Mutating a minibinder against a Mycobacteroides ferredoxin

The binder covers a surface made mostly of loops on a ferredoxin from unclassified Mycobacteroides. All structures and binding effects described here are computed rather than measured, and may be mistaken.

Target sequence: MKVSADADMCFGSGLCARMVPEVFGADSEGIVLVRGADPDGFTTVHGRQVAAVKQVSLACPAGAVTVTG

Starting binder, 93 residues: SPEFDRQMAELMKGMSPRVRKRLEEVLARAEKLLEELEENGLDELLRTVYGMQNRLVAMIRKFADSDEMLMRIIESFLVHVNFIRGEMDEALN

One target loop runs from Asp8 to Gly14 and displays Met9, Phe11 and Ser13. Nearby target residues include Leu15, Arg18, Glu29, Ile31 and the stretch from Ala59 to Ala62. The binder lays its third and fourth helices across this surface. Each trial mutates the best design so far, called the current lead.

Trial 1. The H80F variant shows reduced predicted binding to the target. The binder's His80, in helix 4, rests against target Phe11, Ser13 and Leu15 and hydrogen-bonds to Ser13. Phenylalanine is larger and cannot make that bond, which may explain why no reliable complex emerges. The starting design remains the current lead.

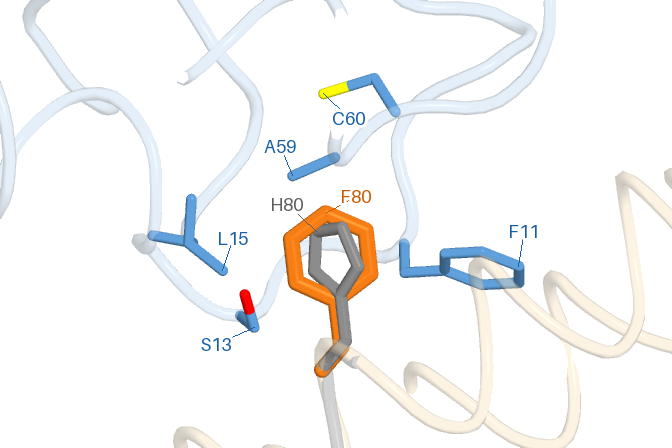
H80F laid onto the earlier pose, with the old side chain gray, the new one orange and target residues, including Phe11, Ser13 and Leu15, blue. Each close-up shows one of several predicted models, with close polar atoms joined by dashes; only those that persist from model to model count as bonds in the text.

Trial 2. Benchmarked against the current lead, the K62R variant ranks about equally for predicted binding. At binder position 62, in helix 3, lysine and arginine both form a salt bridge with target Asp8, so either long, positive side chain seems to serve. The mutation is not kept here.

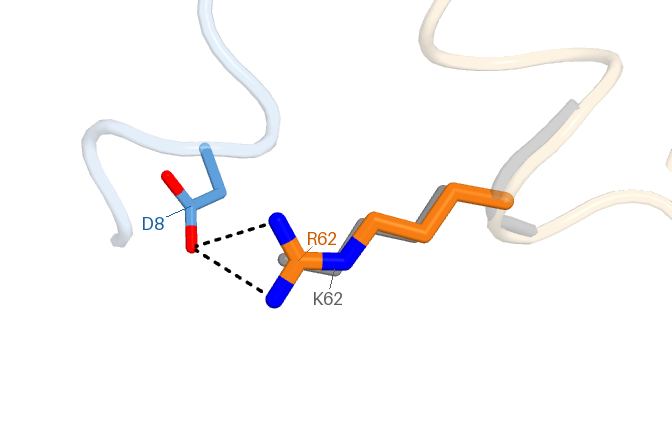
K62R beside target Asp8.

Trial 3. For the H80D variant, the predicted result is a large gain in binding over the current lead. The binder's Asp80 keeps the hydrogen bond to target Ser13 and the contacts with Phe11 and Ser13, but no longer rests on Leu15. A short, strong hydrogen-bond acceptor may fit here better than a ring, although the contacts alone do not explain so large a gain. H80D is carried forward.

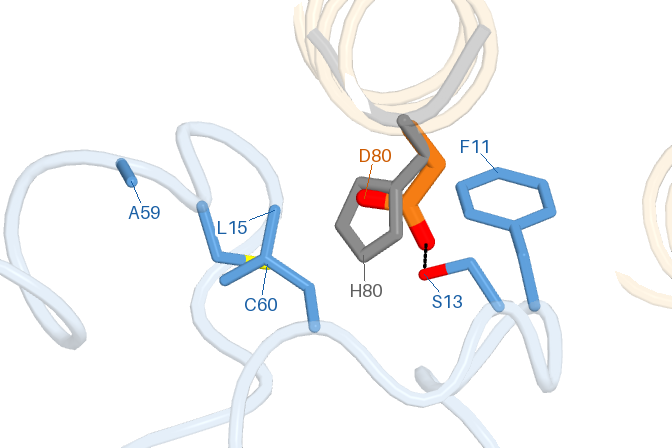
H80D among target Phe11, Ser13, Leu15, Ala59 and Cys60.

Trial 4. On this prediction, K62R with V79N would make binding stronger. The binder's Arg62 preserves the salt bridge to target Asp8. In helix 4, Val79 simply lies against target Ala59, whereas Asn79 hydrogen-bonds to its backbone. Binder Arg72 also gains contact with target Ala62, and binder Ser76 with target Cys60. Since K62R alone made little difference earlier, the asparagine is the likelier cause, though it is not tested alone. Both mutations join the current lead.

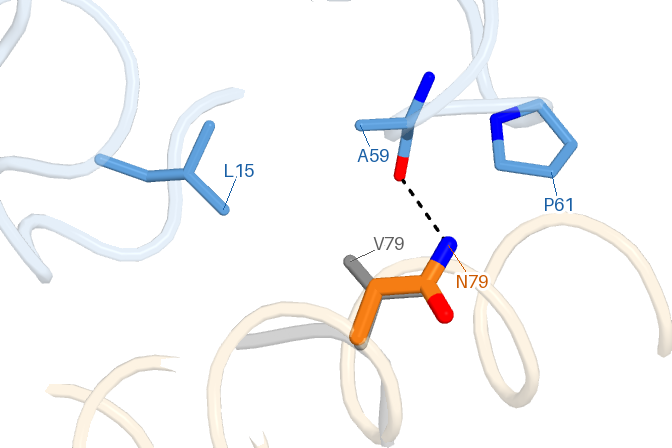
V79N near target Leu15, Ala59 and Pro61.

Trial 5. Given R62D and D80Q, the variant is expected to fall far short of the current lead in binding. The binder's Asp62 loses the salt bridge and brings like charge near target Asp8. Its Gln80 keeps the contacts of Asp80 but is longer and neutral, and its Ser76 loses a hydrogen bond to the backbone of target Ala62. Either mutation could be responsible, and neither is kept.

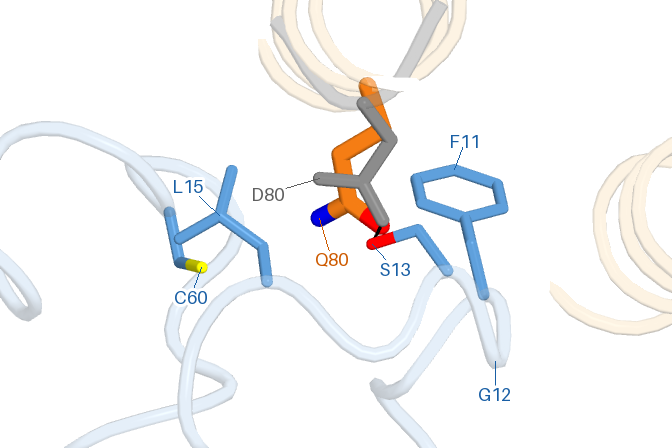
D80Q with target Phe11, Gly12, Ser13, Leu15 and Cys60.

Trial 6. When R55V, M69Y and S76M are introduced, predicted binding is greatly weakened. The binder's Arg55, in helix 3, lies against target Phe11 and Ile31, hydrogen-bonds to the Phe11 backbone and pairs with Glu29. Valine can make neither polar interaction. In helix 4, the binder's lightly engaged Met69 and closely placed Ser76 both grow. The variant has no dependable pose, so the loss cannot be apportioned, and all three are dropped.

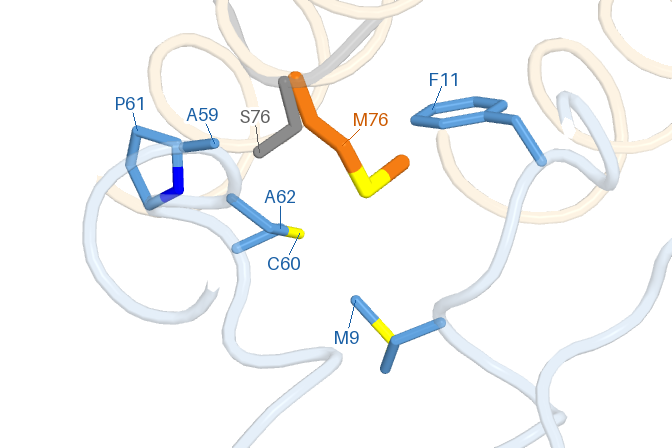
S76M laid onto the earlier pose, near target Phe11, Cys60, Pro61 and Ala62.

Trial 7. The variant with M59W, M69L and R72M shows sharply reduced predicted binding. In the current lead, binder Met59 in helix 3 nestles against target Met9 and Phe11, binder Met69 grazes target Met9 and Ala62, and binder Arg72 covers target Pro61 and Ala62. A rigid tryptophan may not fit where flexible methionine does, but no clear binding mode is found and the other two mutations may contribute. None is retained.

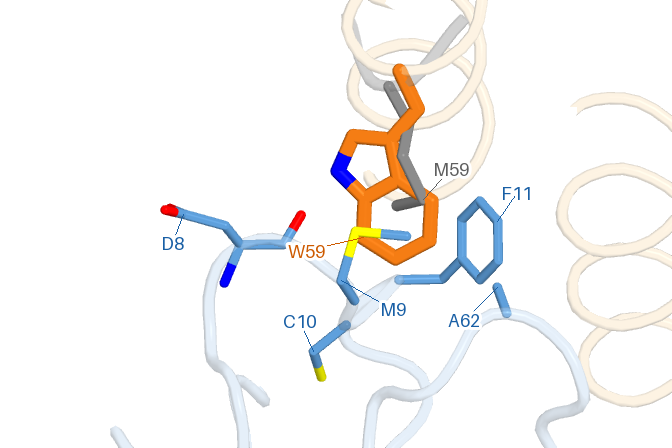
M59W laid onto the earlier pose, beside target Met9, Cys10 and Phe11.

Trial 8. Set against the current lead, the R72H, I73L and I84V variant ranks far lower for predicted binding. In binder helix 4, His72 only brushes target Pro61 and Ala62, and Val84 scarcely reaches target Ser13, where the longer originals sit firmly. Leu73 is as lightly engaged as Ile73. Binder Ser76 also loses its bond to the target backbone. Several loosened contacts may add up, and the current lead stands.

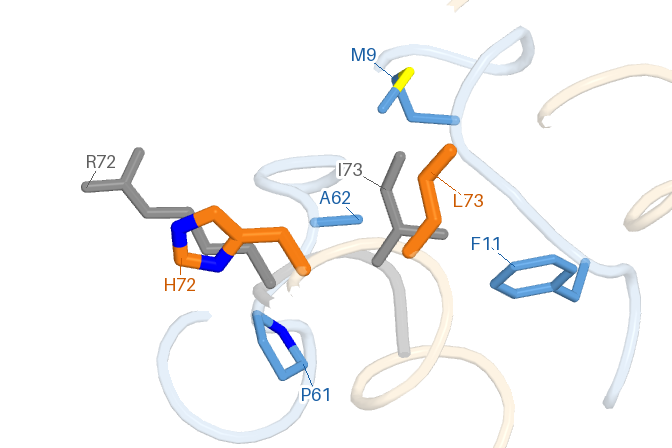
R72H and I73L facing target Met9, Phe11, Pro61 and Ala62.

Trial 9. With F63A and E87N, the computed result is rough parity in binding with the current lead. Removing the binder's Phe63 ring from helix 3 gives up contact with target Asp8 and Met9. In helix 4, Asn87 hydrogen-bonds to target Arg18 in place of the Glu87 salt bridge. Binder Arg62 switches to the backbone of target Asp8, and binder Met59 gains contact with target Cys10, which may compensate. Neither mutation is adopted.

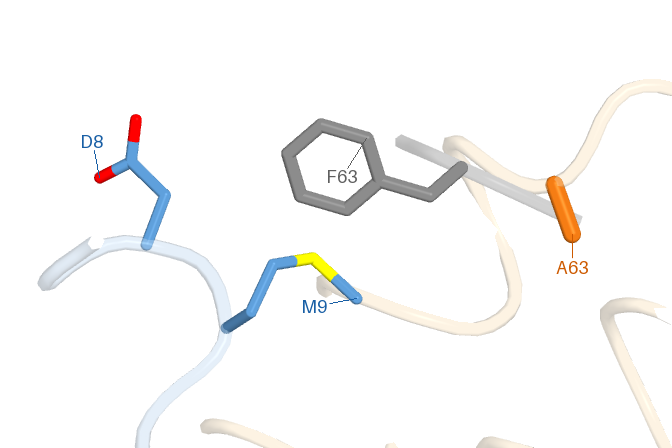
F63A next to target Asp8 and Met9.

Trial 10. On this prediction, E44G with F63G would leave binding about the same. Binder position 44, in helix 3, has no lasting target contact with either residue. Gly63 loses the ring's contacts, and binder Arg62 and Met59 adjust as in the previous trial. Together these trials suggest that the Phe63 ring is dispensable. The current lead is unchanged.

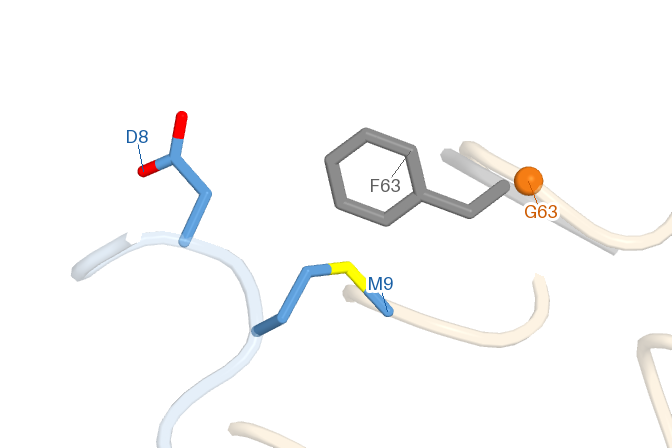
F63G next to target Asp8 and Met9.

Trial 11. Given M59F and D80N, the variant is expected to bind far less well than the current lead. It puts a stiff ring at binder position 59, facing target Met9 and Phe11, and removes the charge from the binder residue bonded to target Ser13. No trustworthy pose is obtained, so ring bulk and lost charge both remain possible causes. Both mutations are discarded.

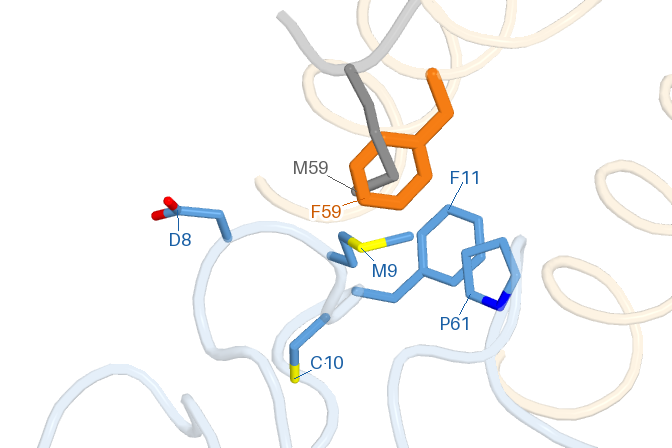
M59F near target Met9, Cys10 and Phe11.

Trial 12. When Y50R, A58E and E75D are introduced, predicted binding improves. Binder positions 50 and 58, in helix 3, make no steady target contact before or after, and position 75, in helix 4, only skims target Pro61 with either acid. The contacts do not explain the gain, though altered surface charge or helix stability might. All three enter the current lead.

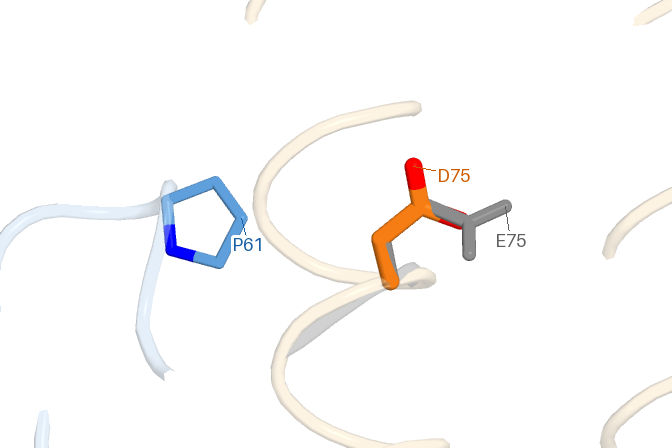
E75D beside target Pro61.

Trial 13. The S76M variant shows greatly reduced predicted binding. The binder's Ser76 tucks against target Cys60 and hydrogen-bonds to the backbone of target Ala62. Methionine lacks the hydroxyl and probably needs more room than this spot offers, and the complex cannot be modelled with confidence. This mutation alone would be enough to account for the loss in trial 6. Serine stays.

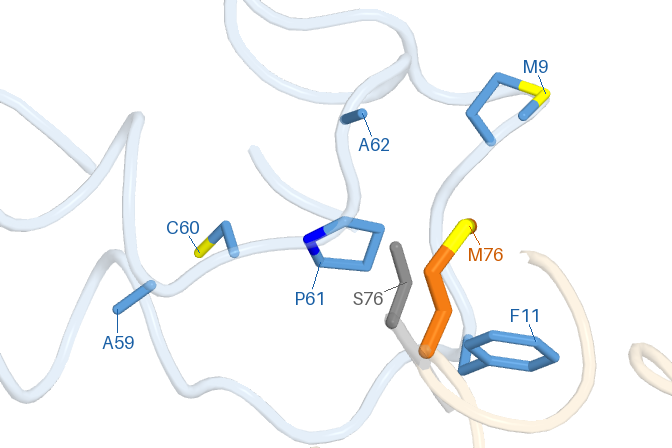
S76M near target Phe11, Cys60, Pro61 and Ala62.

Trial 14. Compared with the current lead, the M59F, D75E and N79I variant ranks far lower for predicted binding. Binder position 75 merely returns to its original glutamate, but the Ile79 side chain cannot hydrogen-bond to the backbone of target Ala59, and position 59 again carries a ring. The pose is unresolved, as with each aromatic tried at binder position 59, although none is tested alone. The mutations are set aside.

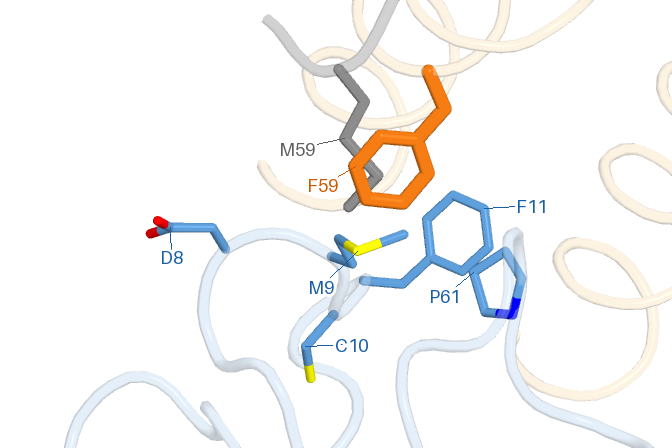
M59F with target Asp8, Met9, Cys10, Phe11 and Pro61.

Trial 15. For D75L, D80G and I84V together, the predicted result is a large loss of binding relative to the current lead. The binder's Leu75 settles on target Pro61, but Gly80 and Val84 hardly touch target Ser13, and the hydrogen bond from position 80 disappears. The added hydrophobic contact apparently cannot offset a looser hold on Ser13. None is carried forward.

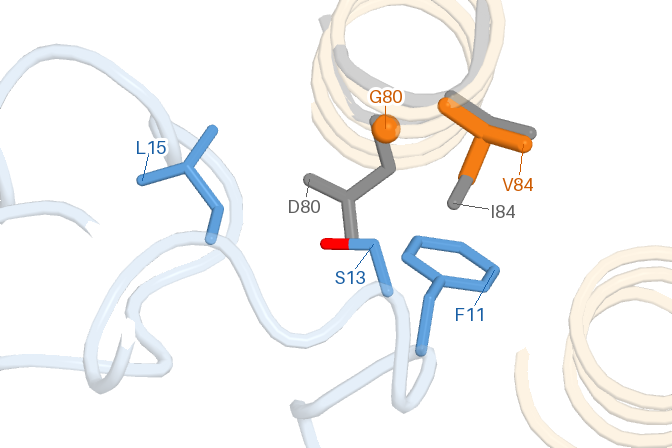
D80G and I84V near target Phe11, Ser13 and Leu15.

Trial 16. On this prediction, I73W would make binding much weaker. The binder's Ile73 makes only glancing contact with target Met9, Phe11 and Ala62. With tryptophan there is no convincing pose, suggesting that a light contact need not mean room for a large ring. Isoleucine is retained.

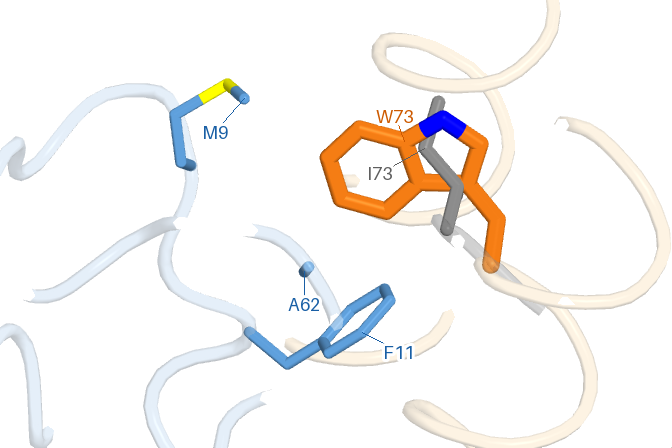
I73W facing target Met9, Phe11 and Ala62.

Trial 17. Given G51F, M52W and R62H, predicted binding falls far below that of the current lead. In helix 3, binder Gly51 lies just at the edge of target Phe11, and binder Met52 rests on target Phe11 and Ser13. Two new rings could crowd this loop, while a shorter, mostly neutral histidine is a poor salt-bridge partner for target Asp8. With the pose uncertain, these remain guesses, and all three mutations are left behind.

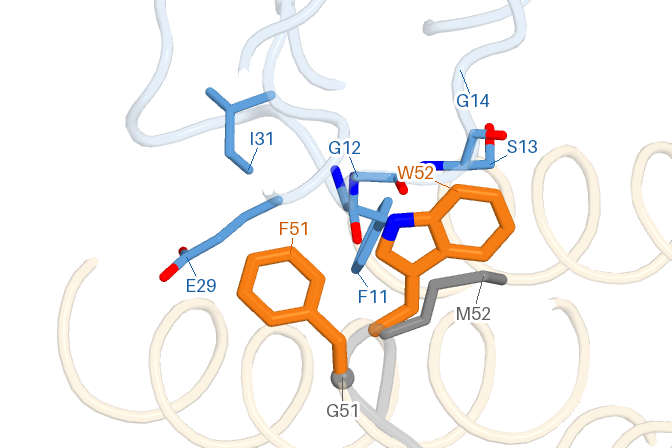
M52W and G51F laid onto the earlier pose, near target Phe11, Ser13, Glu29 and Ile31.

Trial 18. When L56D is introduced, modelled binding is severely weakened. The binder's Leu56, in helix 3, presses against target Phe11. Aspartate would bury a charge beside that nonpolar ring and might also unsettle the helix, and no credible complex is found. Leucine stays.

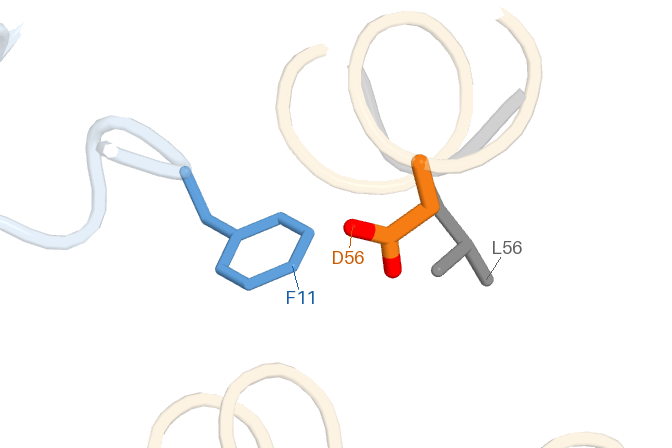
L56D laid onto the earlier pose, beside target Phe11.

Trial 19. The variant with F83M and E90G shows much reduced predicted binding. In helix 4, binder Phe83 spans target Ser13, Gly14, Leu15 and Arg18, whereas Met83 misses Gly14. Gly90 gives up a salt bridge to target Arg18 and may loosen the end of the helix. The two effects cannot be separated, and neither mutation is kept.

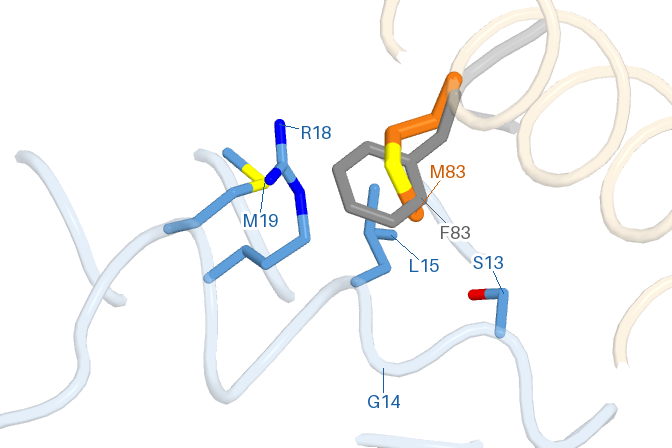
F83M over target Ser13, Gly14, Leu15 and Arg18.

The best design overall is the lead from trial 12, carrying Y50R, A58E, K62R, E75D, V79N and H80D. Its interface is modelled with confidence, and it is predicted to bind far better than the starting design.

Final binder: SPEFDRQMAELMKGMSPRVRKRLEEVLARAEKLLEELEENGLDELLRTVRGMQNRLVEMIRRFADSDEMLMRIIDSFLNDVNFIRGEMDEALN

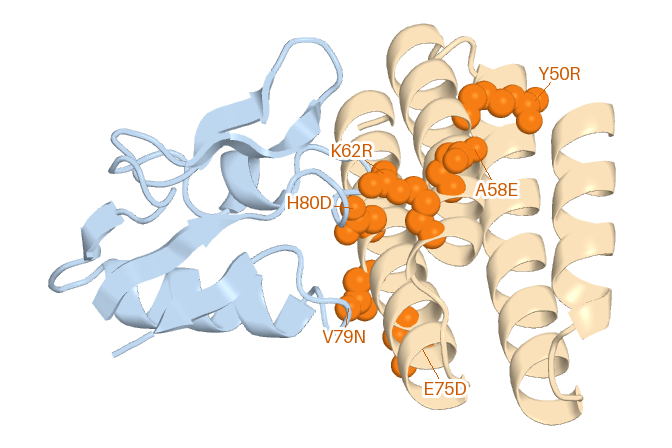
The whole final complex, with the target pale blue, the binder pale orange and side chains that differ from the start as orange spheres.

The predictions favor a close nonpolar fit around target Phe11, supplied by binder Met52, Leu56, Met59 and Phe77, with Ile84 and Phe83 covering target Ser13 and its neighbours. They also favor short polar side chains on binder helix 4: Asp80 for target Ser13, Ser76 for the backbone of target Ala62, and probably Asn79 for the backbone of target Ala59. Around the edge, the preferred design pairs binder Arg55 with target Glu29, binder Arg62 with target Asp8, and binder Glu87 and Glu90 with target Arg18, while binder Arg72 covers target Pro61 and Ala62. Binder positions 63 and 87 appear tolerant of change.

The clearest things to avoid in the binder are phenylalanine at 80, tryptophan at 73, methionine at 76 and a negative charge at 56. Less certainly, because the evidence comes from combined mutations, the predictions disfavor rings at 51, 52 and 59, an acid at 62, and shorter side chains at 55, 72 and 84.